Q: The target is a DUF695 domain-containing protein from Burkholderiaceae, possibly just one domain: MGILKWLTVTLAFAACTAASAAPEEKAWEVLAAKDSAGNVRRIVRYRSDLPTWVQKASFASLVVISWPSGSPGGMPTKSESEQHYAFEDSLQAAEEWERTAVLAAAVTGEGKVQWHFLARSHDEFMRVLNKTLQGKPRLPITISLEKDPQWSNYRSFAGAR

The starting minibinder is: MSEIEIRLSKNIVLRVVLDDDNEIRLRITMRRRPDGTVVVRVNDANGNIYEVDIEDLSEEDLR

Predicted complex (target, then binder):
Amino acid sequence: MGILKWLTVTLAFAACTAASAAPEEKAWEVLAAKDSAGNVRRIVRYRSDLPTWVQKASFASLVVISWPSGSPGGMPTKSESEQHYAFEDSLQAAEEWERTAVLAAAVTGEGKVQWHFLARSHDEFMRVLNKTLQGKPRLPITISLEKDPQWSNYRSFAGAR
Amino acid sequence: MSEIEIRLSKNIVLRVVLDDDNEIRLRITMRRRPDGTVVVRVNDANGNIYEVDIEDLSEEDLR
Repeated sequence: MGILKWLTVTLAFAACTAASAAPEEKAWEVLAAKDSAGNVRRIVRYRSDLPTWVQKASFASLVVISWPSGSPGGMPTKSESEQHYAFEDSLQAAEEWERTAVLAAAVTGEGKVQWHFLARSHDEFMRVLNKTLQGKPRLPITISLEKDPQWSNYRSFAGAR
Repeated sequence: MSEIEIRLSKNIVLRVVLDDDNEIRLRITMRRRPDGTVVVRVNDANGNIYEVDIEDLSEEDLR
């Protein structure tokens, strides 16, 4: 019964202990859609709870970064996925990243990956992005900068069924 | 039968094997217990619950 046959968690760690005063929970929803042939054509991963410091009044900027896939209509290859995650990780590892933006959703498939960020401002986001990319080969990304003070984009993920 | 990877953080990736249904929805939570272990809980659309306990995670691993 159910759609999940088994679950495997893959971990790669160097253990490092830090004191934590209280547990903090993170939550996501993942939606996967298949085409008529049974192949996964689209995966949406979105944060179903946002950190308490992410509030509409302060995070009214929407940034969508798109990275096209080499595969003509499908999912990224393993090599492409590794590059996408390396980009995602490097952006979120920046010292200035904390409290600048949150990755609210990532959509994979139909020939691309799109990252949807809630940000304090377009200027702050772009400064962190440009610093992260400094000195690196040009990435095949397209960046959309929009105002979304009602969080209509995020609500479309969180309210969709 | 399909398999997807879901990245929860820098060093935590779930691999999920899907049956042949046309639409799959998962609810995933991750929290740290007082003893320092991390629990990843996955609820599928039929209400089944899967939990995995993970030890020795740093705060960076959870970002």

Where do they meet?

A: The binder's strands pair with two target strands, around Lys5 to Thr10 and Lys26 to Ala32, and reach a helix bearing Tyr85 and Asp89. All structures and binding outcomes here are computed, not measured. Each mutant is compared with the reference, the best design so far. Mutated residues are the binder's, and the partners named for them are the target's.

Q: Arg31, on the third strand, packs against Glu25. Is R31E a better binder?

A: No, it is predicted to be poorer. Glu31 still touches Glu25, and the neighbouring negative charges probably repel.

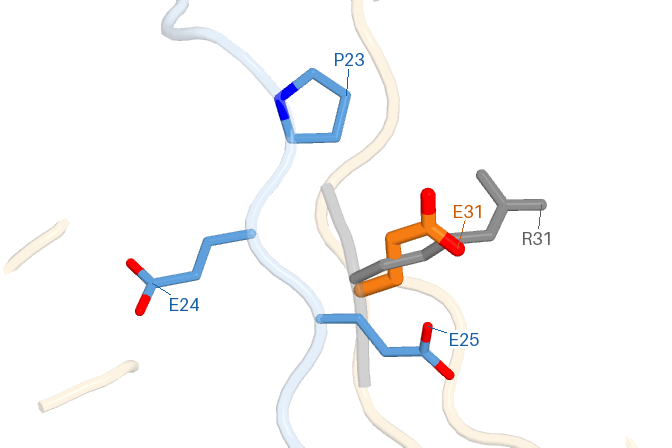
R31E near Glu25, with the old side chain gray, the new one orange and target residues blue. Here and below, any dashes link polar atoms that lie close in one sampled model; the description keeps to bonds found in a majority of the models.

Q: Ile6 touches Val30, Arg27 salt-bridges Glu29, Ala45 has no steady partner, and Tyr50 hydrogen-bonds to Leu4's backbone. Do I6F, R27I, A45L and Y50F together weaken or strengthen association?

A: They weaken it in the model. Phe6 keeps Val30, Leu45 grazes Met1, and Phe50 packs on Leu4, Lys5 and Leu7. Losing the salt bridge and hydrogen bond may outweigh that packing.

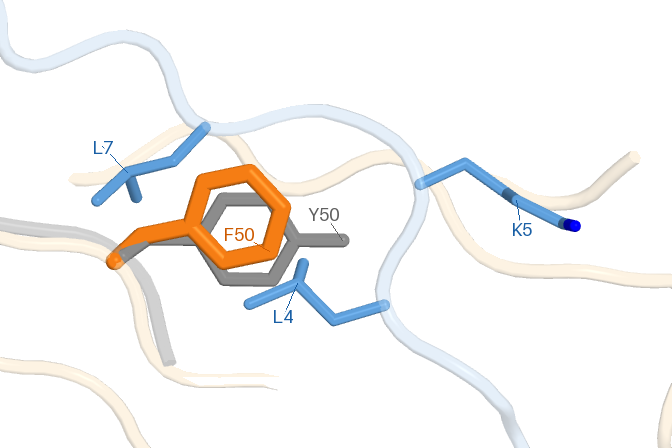
Y50F beside Leu4, Lys5 and Leu7.

Q: Loop residues Lys10 and Asn11 graze Asp89 and pack on Phe13, respectively; Val17 pairs with Lys5's backbone and touches Trp6. Would K10R, N11A and V17E be preferred?

A: Yes, this mutant is predicted to bind better and becomes the reference. Arg10 packs on Asp89, Ala11 forms a backbone hydrogen bond with Ala12, and Glu17 pairs with both Lys5 and Trp6. Extended strand pairing may help, though no mutation is isolated.

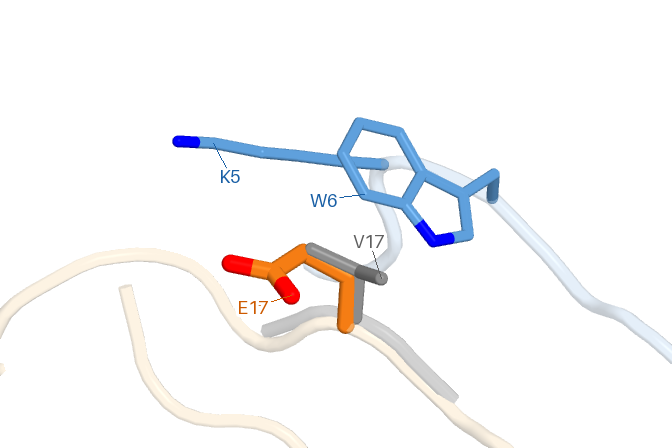
V17E beside Lys5 and Trp6.

Q: Asp56, in a loop, only brushes Ala15. Does D56E make a better binder?

A: No, a poorer one is predicted. Glu56 brushes Cys16 instead, and binder Glu17 gains a salt bridge to Lys5. These contacts don't explain the decline.

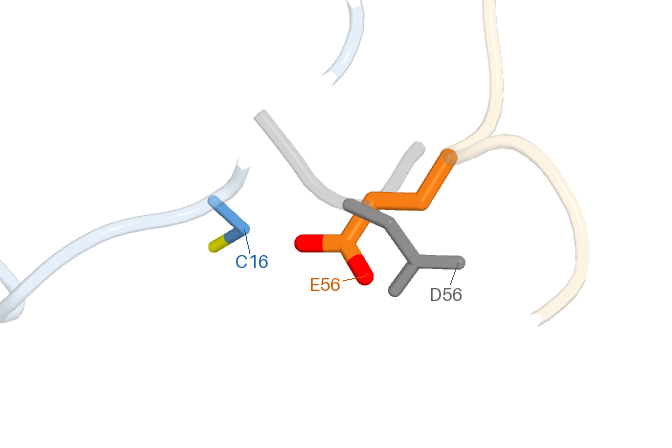
D56E near Cys16.

Q: Leu8, on the first strand, rests against Trp28. Does L8F weaken or strengthen association?

A: It greatly weakens predicted binding. Phe8 adds contact with Val30, but binder Ile28 stops packing on Trp28, and contacts with target Ile3 disappear. The ring may crowd an already filled space.

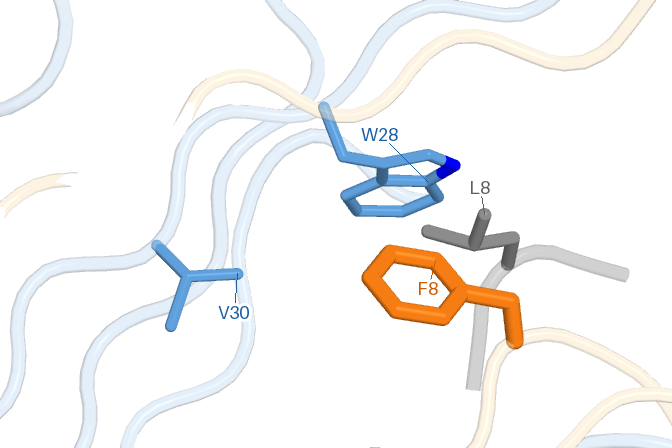
L8F beside Trp28 and Val30.

Q: Val13, on the second strand, pairs with Thr10's backbone. Would V13R be preferred?

A: Yes, it is expected to bind better and is carried forward. Arg13 keeps the pairing, salt-bridges Glu82 and packs on Tyr85. Its length and positive charge apparently suit that acidic helix.

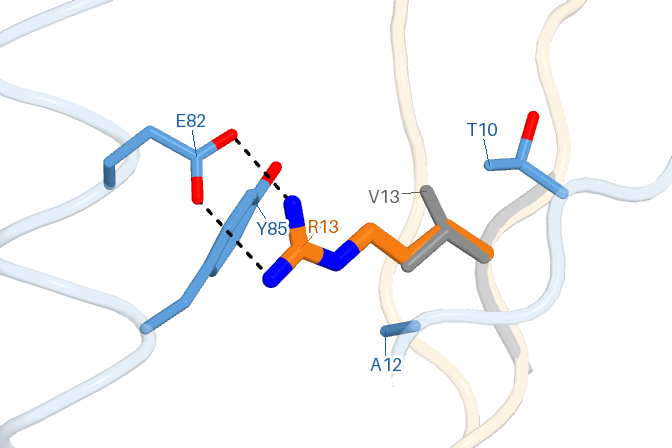
V13R with Thr10, Glu82 and Tyr85.

Q: Arg7 salt-bridges Glu88 and Asp89 but lies near Arg45. Glu23 grazes Ala32 and Ala33, Asn46 bonds to Met1's backbone, and Val52 touches Leu7 and Val9. Do R7K, E23I, N46I and V52E give a better binder?

A: Yes, by prediction, and this becomes the reference. Lys7 keeps the Asp89 bridge without the close like charge, and Ile46 packs on Met1 and Ile3. Ile23 merely grazes Ala32, while Glu52 retains Val9. Reduced repulsion and new hydrophobic packing could both contribute.

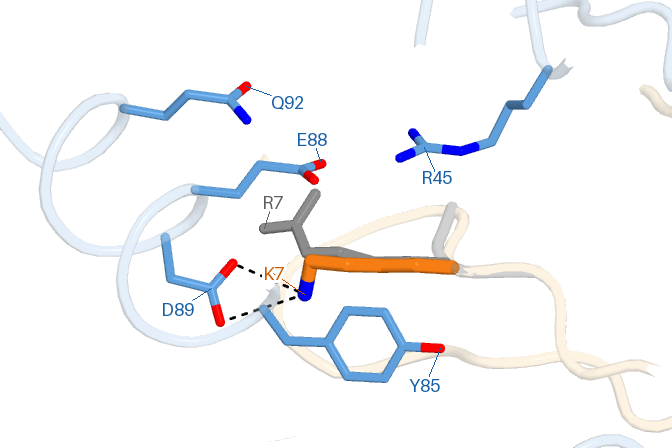
R7K among Arg45, Tyr85, Glu88 and Asp89.

Q: Lys7 and Arg13 bridge to Asp89 and Glu82, Ile28 packs on Trp28 and Val30, and Glu59 touches Pro23. What do K7M, R13W, I28V and E59W do to association?

A: They weaken it sharply in the model, and the binder shifts. Trp59 reaches Glu24 through Lys26, but Val28 keeps only backbone pairing, and uncharged Met7 and Trp13 lose their salt bridges, a plausible part of the cost.

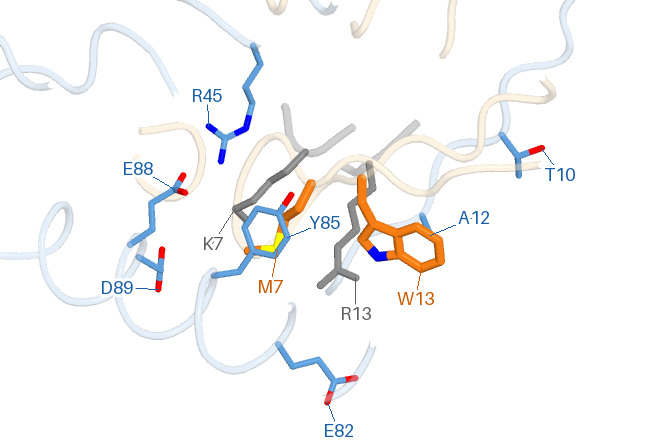
R13W and K7M with Thr10, Glu82, Tyr85 and Asp89.

Q: Leu62, in the binder's tail, hydrogen-bonds to Lys26 through its backbone. Would L62W be preferred?

A: No, the reference is predicted to bind far better. Trp62 packs along Glu24 to Lys26 and bonds to Glu24. However, binder Glu59 now approaches Glu24, and binder Arg63 loses its bond to Gln92, suggesting an unfavorable rearrangement of the tail.

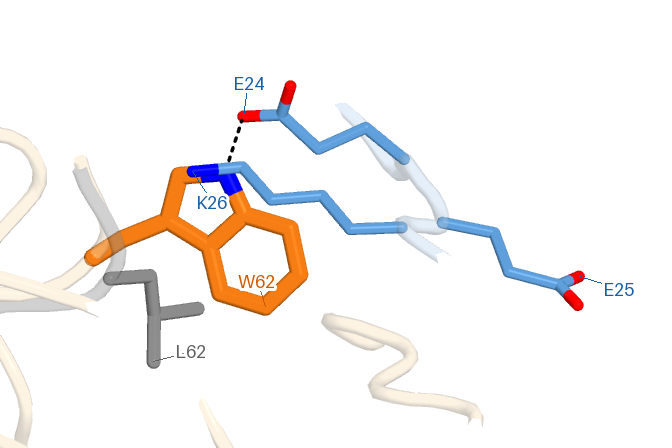
L62W beside Glu24, Glu25 and Lys26.

Q: Arg10 touches Asp89, Ile46 touches Met1 and Ile3, Glu52 touches Val9, and Arg63 bonds to Gln92's backbone. Is the R10V, I46L, E52Y and R63I mutant a better binder?

A: No, it is predicted to be much poorer, with no reliable placement on the target. Removing two arginines near the acidic helix might matter, but there are no trustworthy contacts to check.

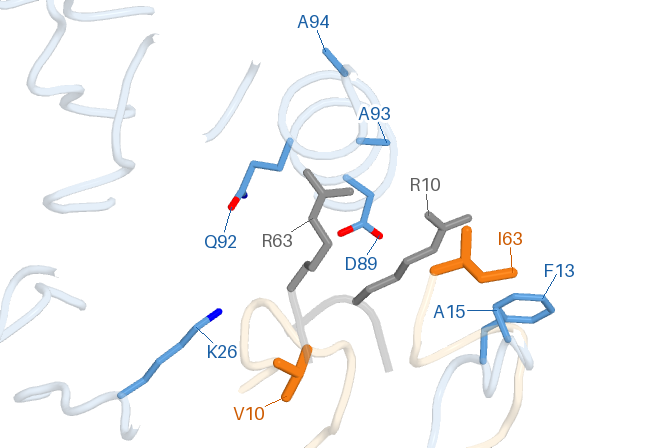
R10V and R63I, laid onto the reference pose, near Asp89 and Gln92.

Q: Leu14 packs on Leu7 and Val9, while Arg15, Glu17 and Ile24 pair with the backbones of Thr8, Lys5 and Trp6, and Ala32, respectively. Do L14Q, R15M, E17L and I24M weaken or strengthen association?

A: They weaken predicted binding greatly, and the binding position becomes uncertain. Polar glutamine may suit the hydrophobic Leu7 and Val9 patch poorly, though any of the four could be responsible.

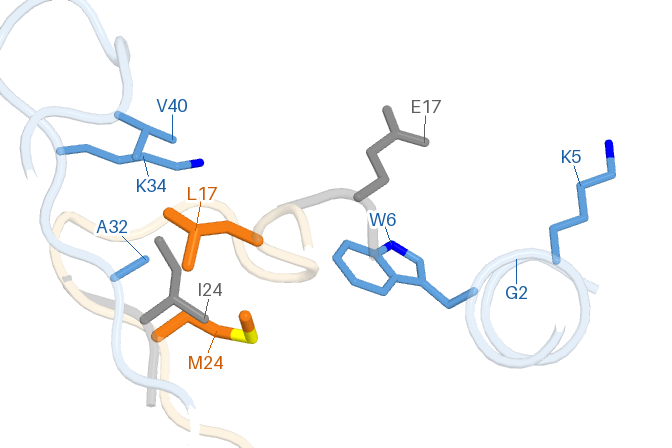
I24M and E17L with Lys5, Trp6, Ala32 and Lys34.

Q: Ser2, on the first strand, hydrogen-bonds to Gly38's backbone. Would S2K be preferred?

A: No, the model favors the reference. Lys2 finds no steady partner, the binder shifts, and backbone bonds to Thr10 and Ala12 disappear. Serine's short hydroxyl side chain may help anchor this end.

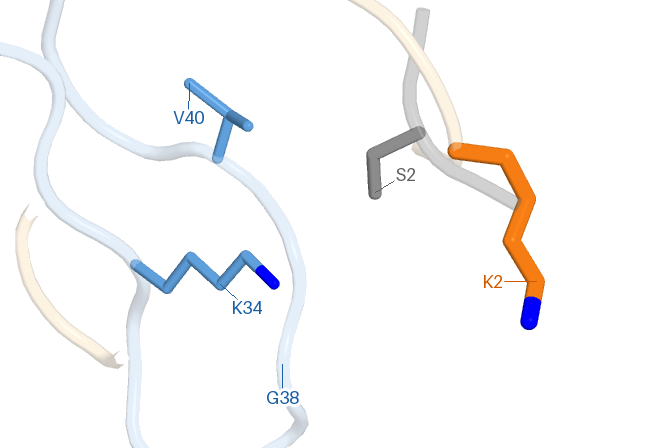
S2K near Lys34, Gly38 and Val40.

Q: Lys7 bridges to Asp89, Tyr50 bonds to Leu4, and Leu62 bonds to Lys26. Do K7R, Y50H and L62W make a better binder?

A: No, a far poorer one is expected. Arg7 keeps the bridge but loses the backbone bond to Arg45, His50 loses the Leu4 hydrogen bond, and Trp62 again lies along Glu24 to Lys26. L62W alone fares badly, so it may account for much of this.

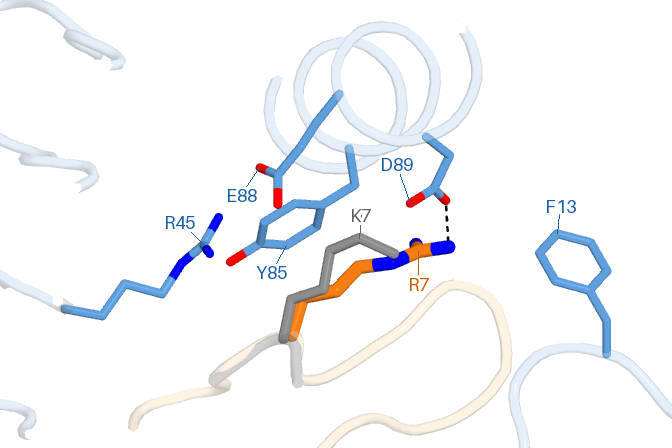
K7R with Arg45, Tyr85 and Asp89.

Q: Besides Lys7 on the helix, Leu18 packs against Lys34 and Ile23 skims Ala32. How do K7R, L18Y and I23E affect association?

A: They are predicted to weaken it. Arg7 bridges both Glu88 and Asp89, but Tyr18 and Glu23 make only glancing contacts. Binder Asp19 and Asn22 lose backbone bonds to Lys34, perhaps because tyrosine disturbs their loop.

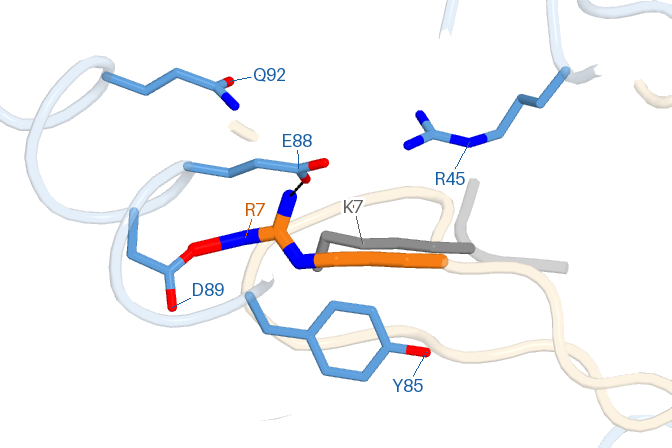
K7R with Arg45, Glu88 and Asp89.

Q: Ala11 pairs with Ala12's backbone. Would A11L be preferred?

A: No, the reference has better predicted binding. Leu11 keeps the bond and adds packing on Ala12, Phe13 and Ala14, so the contacts leave this result unexplained.

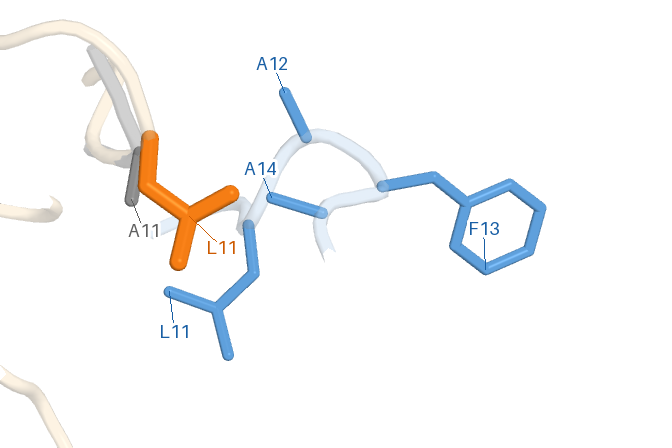
A11L beside Ala12, Phe13 and Ala14.

Q: Ser2 bonds to Gly38, Ala11 pairs with Ala12, Glu17 with Lys5 and Trp6, and Ile28 packs on Trp28 and Val30. Do S2A, A11G, E17V and I28V give a better binder?

A: No, a poorer one in the model. Ala2 loses its bond and Val28 loses Val30. The binder shifts, with Gly11 now pairing with Lys5, and Val17 with Val9 and Leu11. This altered strand alignment is probably less favorable.

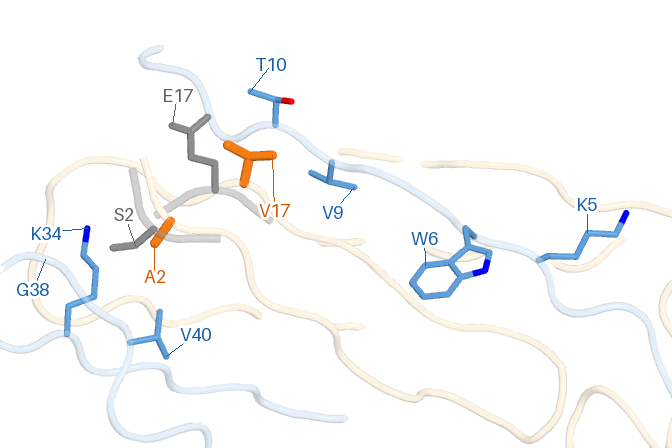
E17V and S2A with Lys5, Trp6, Val9, Thr10 and Gly38.

Q: Which design is best overall?

A: The one carrying R7K, K10R, N11A, V13R, V17E, E23I, N46I and V52E. Its modelled interface is confident, and its predicted binding is far better than the starting design's: MSEIEIKLSRAIRLRVELDDDNIIRLRITMRRRPDGTVVVRVNDAIGNIYEEDIEDLSEEDLR

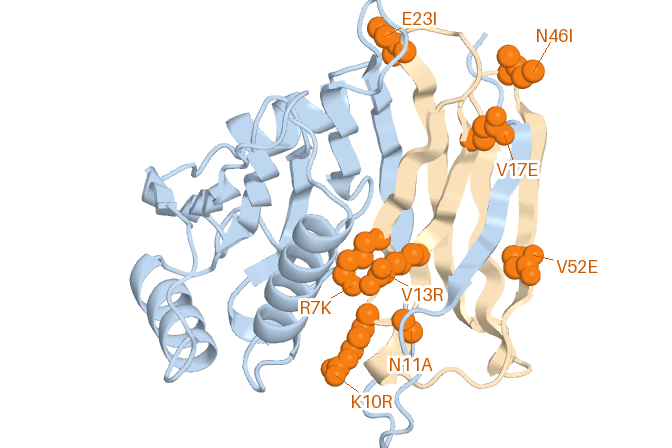
The final complex, with the target pale blue, the binder pale orange and changed side chains as orange spheres.

Q: What does this target want from a binder?

A: The predictions favor preserved backbone pairing along both target strands, through binder positions 13, 15 and 17 on one side and 24, 26, 28 and 30 on the other. They also favor positive side chains facing the acidic helix. Arg13 near Glu82 is the clearest case; Lys7 and Arg10 near Asp89 are supported only in combinations.

Aliphatic residues appear to suit the hydrophobic patches: binder Leu8 and Ile28 on Trp28, Leu14 on Leu7 and Val9, and Ile46 on Met1 and Ile3. The best model also keeps hydrogen-bonding side chains at binder Ser2 and Tyr50, and a small alanine at 11.

The predictions disfavor glutamate at binder position 31 beside Glu25, lysine at 2, phenylalanine at 8, leucine at 11 and tryptophan at 62. The last three all add local contacts yet lower predicted binding, so extra bulk is no guarantee of improvement.